# Nanobody mutations against a Devosiaceae CENP-V/GFA domain protein

An arginine on a target loop was the landmark of this site, meeting both the framework and CDR3 of the starting nanobody. The target was a CENP-V/GFA domain-containing protein from Devosiaceae.

Target sequence: MPTLSLDETANCACGAVSLRIEGPVLSMLVCSCLDCRKATGTGHSAVILMSTDAVEISGDVKGHTRKAASGSEITRNFCPECGTPLFARTARAPLLALIPAGLFDNPDWFAPRQAIFSRTHLQWDTLNEALPQYDTYRDTGGF

Starting nanobody: QVQLVESGGGLVQPGRSLRLSCAASGYNIELYDVAWYRQAPGKQRELVASIIILVGPNYADSVKGRFTISRDNGKNTVYLQMNSLKPEDTAVYYCNVGYNDYWGQGTQVTVSS

Every structure and change in binding described here came from computation, not experiment. Numbering is sequential along each chain, with no antibody scheme, and all mutations are the nanobody's.

Initially, the nanobody's A35, Y37, L47 and CDR3 surrounded that arginine, target R113. CDR3 also ran alongside target P2 to L4, CDR1 met the strand carrying target L26 and S27, and CDR2 reached target L49 and Q114. Each candidate was built on the running best and compared with it.

## I53V, P57T and N100S

This candidate ranked level with the starting design, which stayed the running best. In CDR2, the shorter V53 kept target S27 and L49 but lost L26, while position 57 had no stable contact either way. In CDR3, S100 preserved asparagine's hydrogen bond to the target P2 backbone.

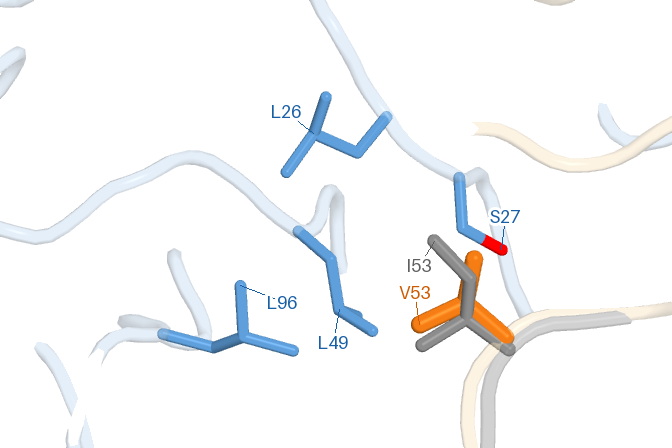
I53V near target L26, S27 and L49, with the old side chain gray, the new one orange and target residues blue. The close-ups each come from a single predicted structure, whose polar contacts are dashed; the text goes by what most predictions agree on, which may be fewer bonds.

## I52P, G98R and Y99M

These mutations were predicted to impair binding severely, and no reliable pose emerged. The nanobody's I52 had touched target L29 and Q114, G98 had bonded through its backbone to R113, and Y99 had spanned T3, L4, S27, M28 and R113. Any of these replacements could have been responsible.

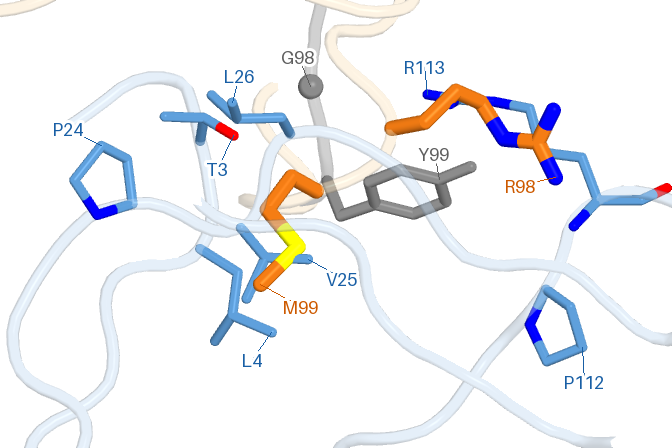
Y99M and G98R laid onto the earlier design's pose, near target T3, L4, L26 and R113.

## I53V and N100S

Predicted binding was essentially unchanged. V53 again gave up target L26, which the nanobody's L31 now contacted, and S100 bonded to the backbone of target M1 instead of P2. Both smaller side chains seemed tolerable.

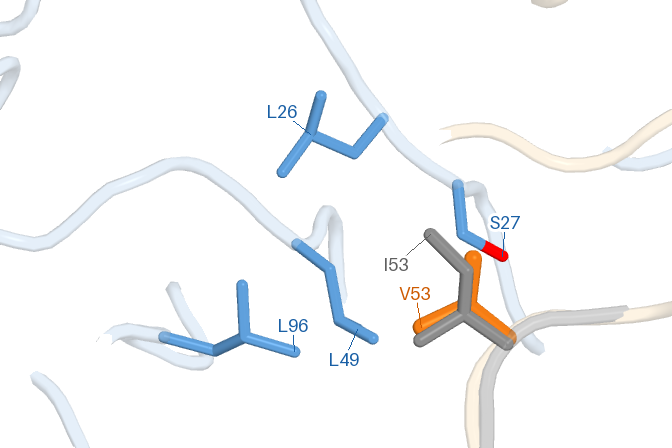
I53V beside target L26, S27, L49 and L96.

## I53V and N58V

This pair was predicted to improve binding and became the running best. In CDR2, N58 had rested against target Y134, whereas V58 reached both Y134 and Q114. A branched, nonpolar side chain may fit better beside that aromatic ring. Since I53V had appeared in neutral candidates, N58V was the likelier contributor, though it was never tested alone.

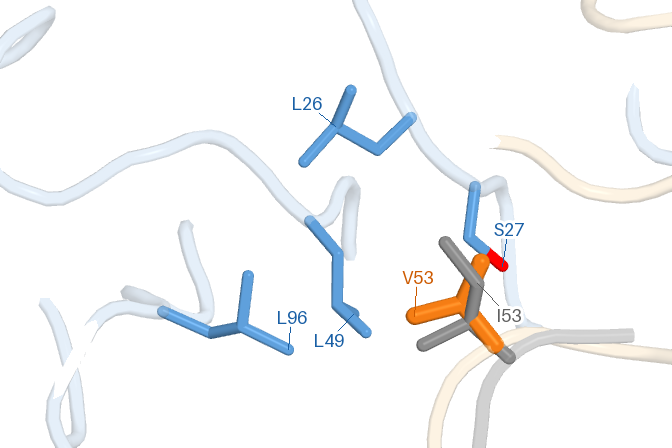
I53V with target S27, L49 and neighboring residues.

## Y59V and Y99Q

The candidate scored below the running best. CDR2 position 59 only grazed target Y134 before and after. Q99 retained tyrosine's main-chain bonds to target T3 and L4 but lost its contacts with S27 and R113, and the nanobody's A35 and Y37 also let go of R113. The tyrosine ring may have helped hold the arginine against the framework.

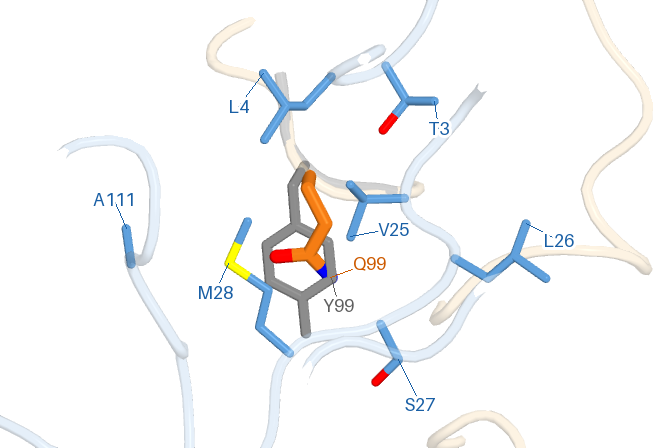
Y99Q among target T3, L4, S27 and M28.

## L31Y, N100S and D101N

These mutations left the ranking about the same. In CDR1, Y31 skimmed target L26 just as leucine had, and CDR3 position 101 formed no lasting contact, charged or neutral. S100 bonded to the target P2 backbone, while the nanobody's Y99 lost its main-chain pairing with target L4.

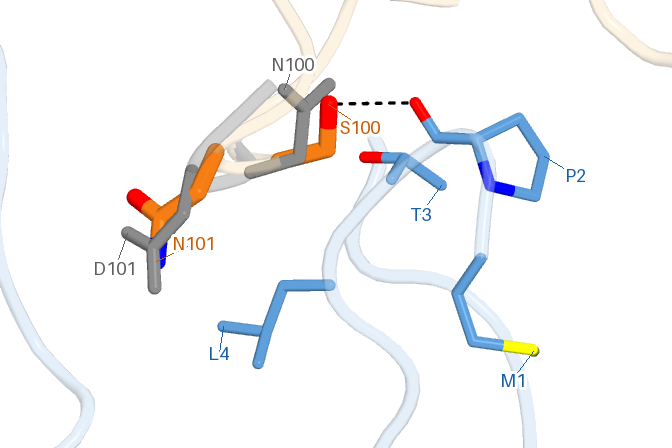
N100S and D101N near target M1, P2, T3 and L4.

## N28T, L31G and P57T

This combination was expected to enhance affinity and took over as the running best. CDR1 position 28 remained off the interface, G31 stayed marginal to target L26, and T57 brushed target Y137. The nanobody's I52 lost target L29. These contacts did not explain the gain, although glycine might have eased CDR1's conformation.

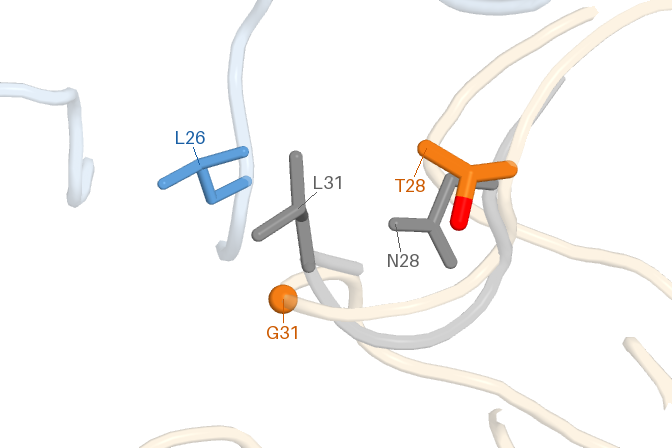
L31G and N28T with target L26.

## D33T, G98D and Y99R

This candidate ranked far worse and could not be placed convincingly on the target. CDR1's D33 had paired backbones with target L26 and hydrogen-bonded to S27. An arginine replacing Y99 might repel target R113, but with D33 and G98 also changed, the cause was unresolved.

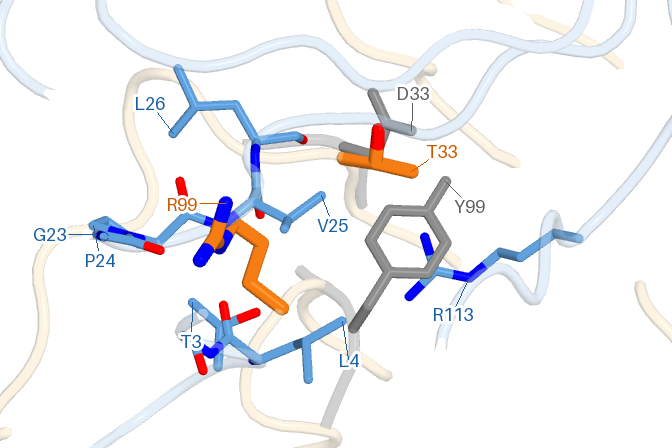
Y99R and D33T laid onto the earlier design's pose, near target T3, L4, L26 and R113.

## Y27L and T57W

Together these were predicted to diminish binding. CDR1's Y27 had leaned against target P2, while leucine only grazed T3. W57 made fuller contact with target Y137 than threonine had. Aromatic rings pack well against proline, so losing that pairing may have outweighed the new contact.

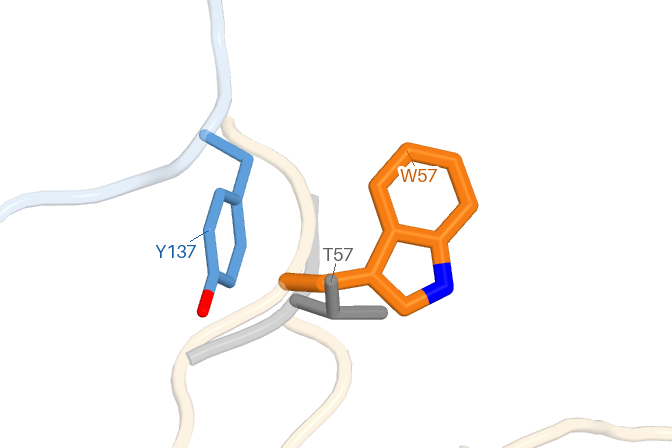
T57W beside target Y137.

## Y32H, A35S and I52L

A large drop in affinity was predicted. In CDR1, H32 kept target T3 and L26 but lost tyrosine's reach to P24. S35 lacked alanine's contact with target R113, as did the nanobody's Y37 and L47, while L52 still met target Q114. Disruption around the arginine was a plausible cause, though no mutation was isolated.

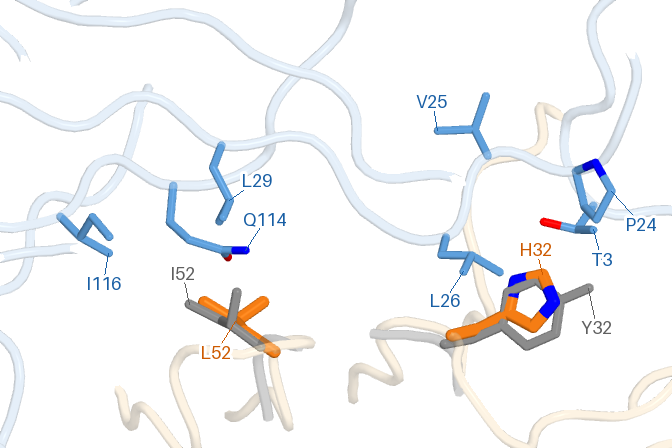
Y32H and I52L with target T3, P24, L26 and Q114.

## T57P and N100S

This pair scored on a par with the running best, so neither was kept. The restored proline lay more closely against target Y137, while S100 lost the hydrogen bond to target P2. Neither contact appeared decisive, suggesting that the earlier gain with P57T owed more to the accompanying CDR1 mutations.

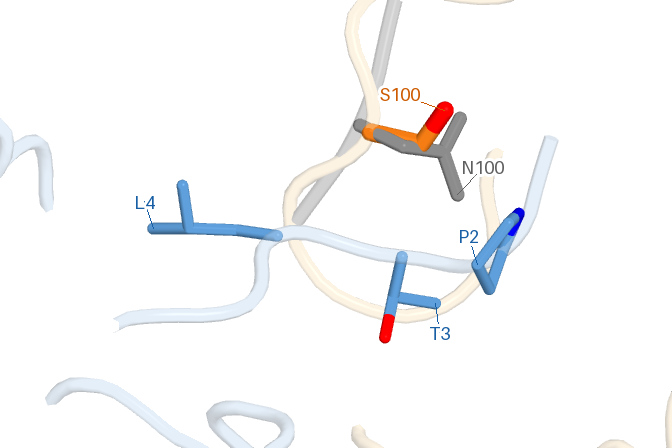
N100S beside target P2, T3 and L4.

## N96A, N100S and Y102R

These CDR3 mutations were predicted to boost binding and gave the new running best. A96 gave up asparagine's hydrogen bond to target R113, S100 kept the bond to the P2 backbone, and R102 touched P2 more lightly than tyrosine had. Thinner contacts did not account for the gain. Alanine may have left the target arginine more room, but its effect was not separated from the others.

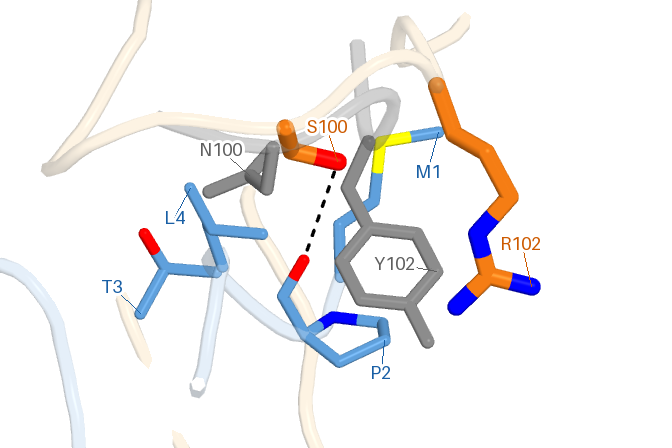
N100S and Y102R near target M1, P2, T3 and L4.

## S50I, V55L and G98S

The candidate scored far below the running best, with no dependable model of the complex. In CDR2, S50 had hydrogen-bonded to target Q114, which an isoleucine side chain cannot do, and V55 had rested against I116. Crowding at these positions or at G98 was possible.

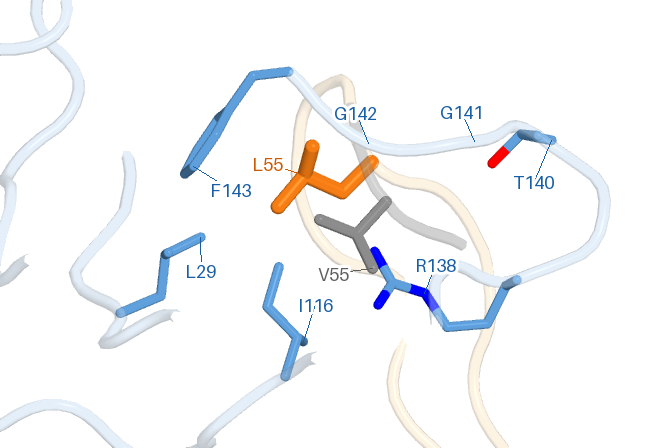
V55L with target L29, I116 and F143.

## S50G and R102Q

This pair was expected to reduce affinity. G50 lost the hydrogen bond to target Q114, and Q102 lost a faint contact with P2. The nanobody's V58 also left Q114, and Y99 lost its hydrogen bond to target R113. The serine hydroxyl may have helped position this target loop.

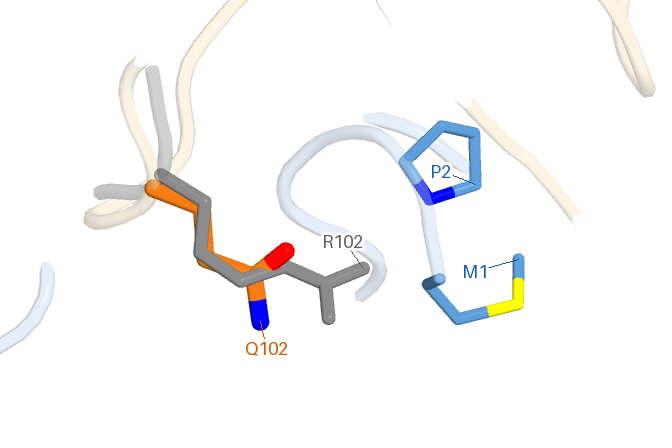
R102Q near target M1 and P2.

## G31F and G98S

Binding was predicted to diminish sharply. F31, like glycine, hardly reached target L26. S98 kept the backbone bond to target R113 and added a bond to the L26 backbone, yet the nanobody's A35 and Y37 stopped packing against R113. Even a small side chain at 98 may have disturbed the fit, although F31 could have contributed.

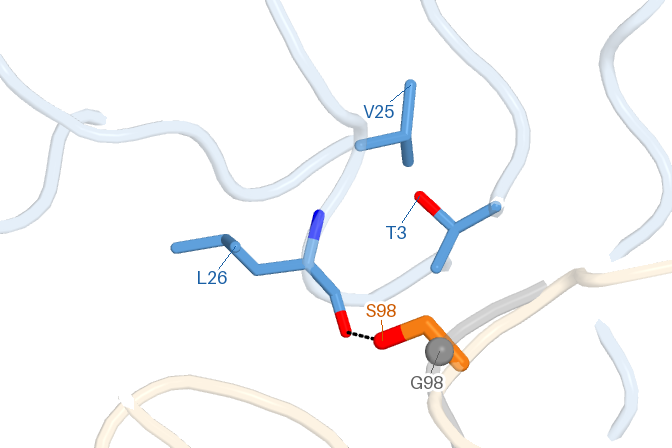
G98S beside target T3, V25 and L26.

## I52S and Y99I

This candidate ranked much worse. S52 had only a glancing contact with target Q114, where isoleucine had packed. I99 preserved the main-chain bonds to target T3 and L4 but lost R113 and the hydrogen bond to the M28 backbone. The nanobody's A35 and Y37 again lost R113, suggesting that nonpolar bulk could not replace tyrosine's ring and hydroxyl.

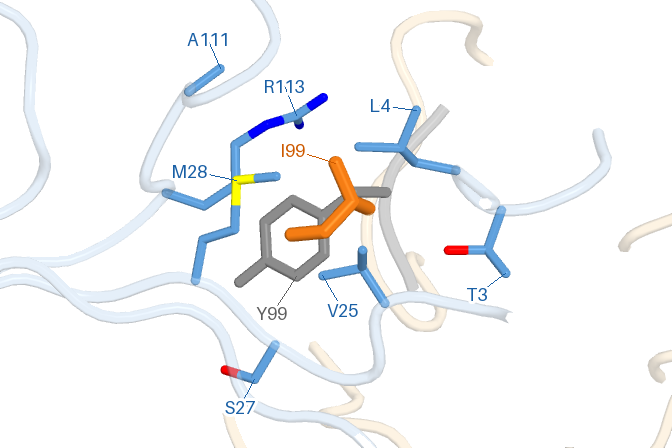
Y99I among target T3, L4, M28 and R113.

## V53Y and Y99K

These mutations were predicted to impair binding greatly and yielded no trustworthy pose. Tyrosine may have been too large where V53 had fitted against target S27 and L49. Lysine at 99 replaced the aromatic ring with a positive charge, probably unwelcome beside target R113.

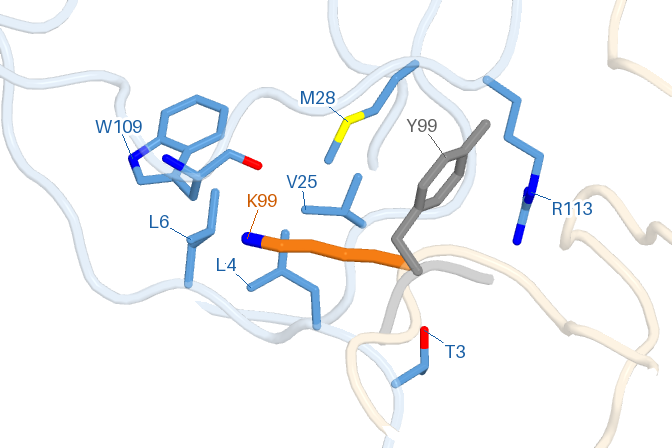
Y99K laid onto the earlier design's pose, near target T3, L4, M28 and R113.

## D33Y, V97S and S100L

A steep loss of affinity was expected, and the binding pose was uncertain. The nanobody's D33 had bonded to target L26 and S27, V97 through its backbone to T3, and S100 to the P2 backbone. Bulkier side chains at 33 and 100 might have disrupted these polar contacts, but individual effects were unknown.

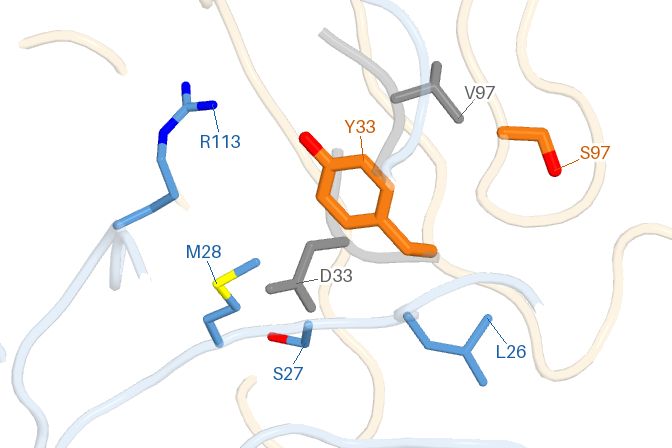
D33Y and V97S with target L26, S27, M28 and R113.

## The final design and the target's preferences

The best design overall carried N28T, L31G, I53V, P57T, N58V, N96A, N100S and Y102R. It ranked far better than the start, with a confidently modelled interface.

Final nanobody: QVQLVESGGGLVQPGRSLRLSCAASGYTIEGYDVAWYRQAPGKQRELVASIIVLVGTVYADSVKGRFTISRDNGKNTVYLQMNSLKPEDTAVYYCAVGYSDRWGQGTQVTVSS

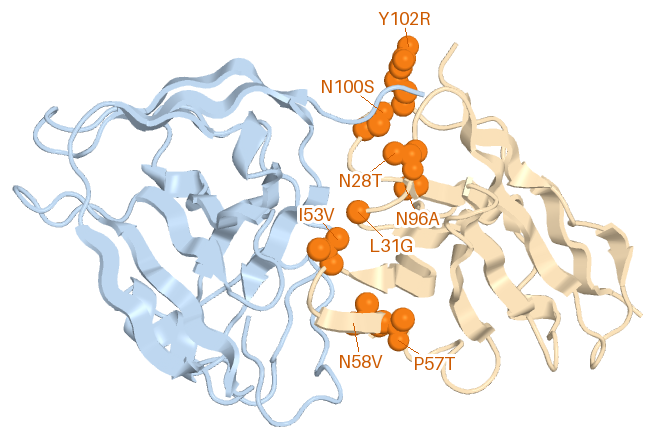
The final complex, with the target pale blue, the nanobody pale orange and side chains differing from the start as orange spheres.

The predictions favored enclosing target R113 with the nanobody's A35, Y37, L47, G98 and Y99. Tyrosine at 99 supplied a ring against the arginine and a hydroxyl for hydrogen bonding, while glycine at 98 presumably left room. Every candidate replacing either ranked worse, though always alongside other mutations.

In CDR1, the models favored an aromatic Y32 over target P24 and L26, and a short, polar D33 against L26 and S27. In CDR2, they favored a small hydroxyl at 50 for target Q114 and aliphatic side chains around it: I52 against Q114, V53 and L54 against L49, V55 against I116, and V58 against Y134. Nanobody position 57 accepted proline or threonine, and 100 accepted asparagine or serine.

The changes to avoid, on these predictions, were any side chain at 98, loss of the tyrosine at 99, and replacement of D33, S50 or I52. An added hydrogen bond or a larger contact elsewhere did not rescue candidates that loosened the packing around target R113.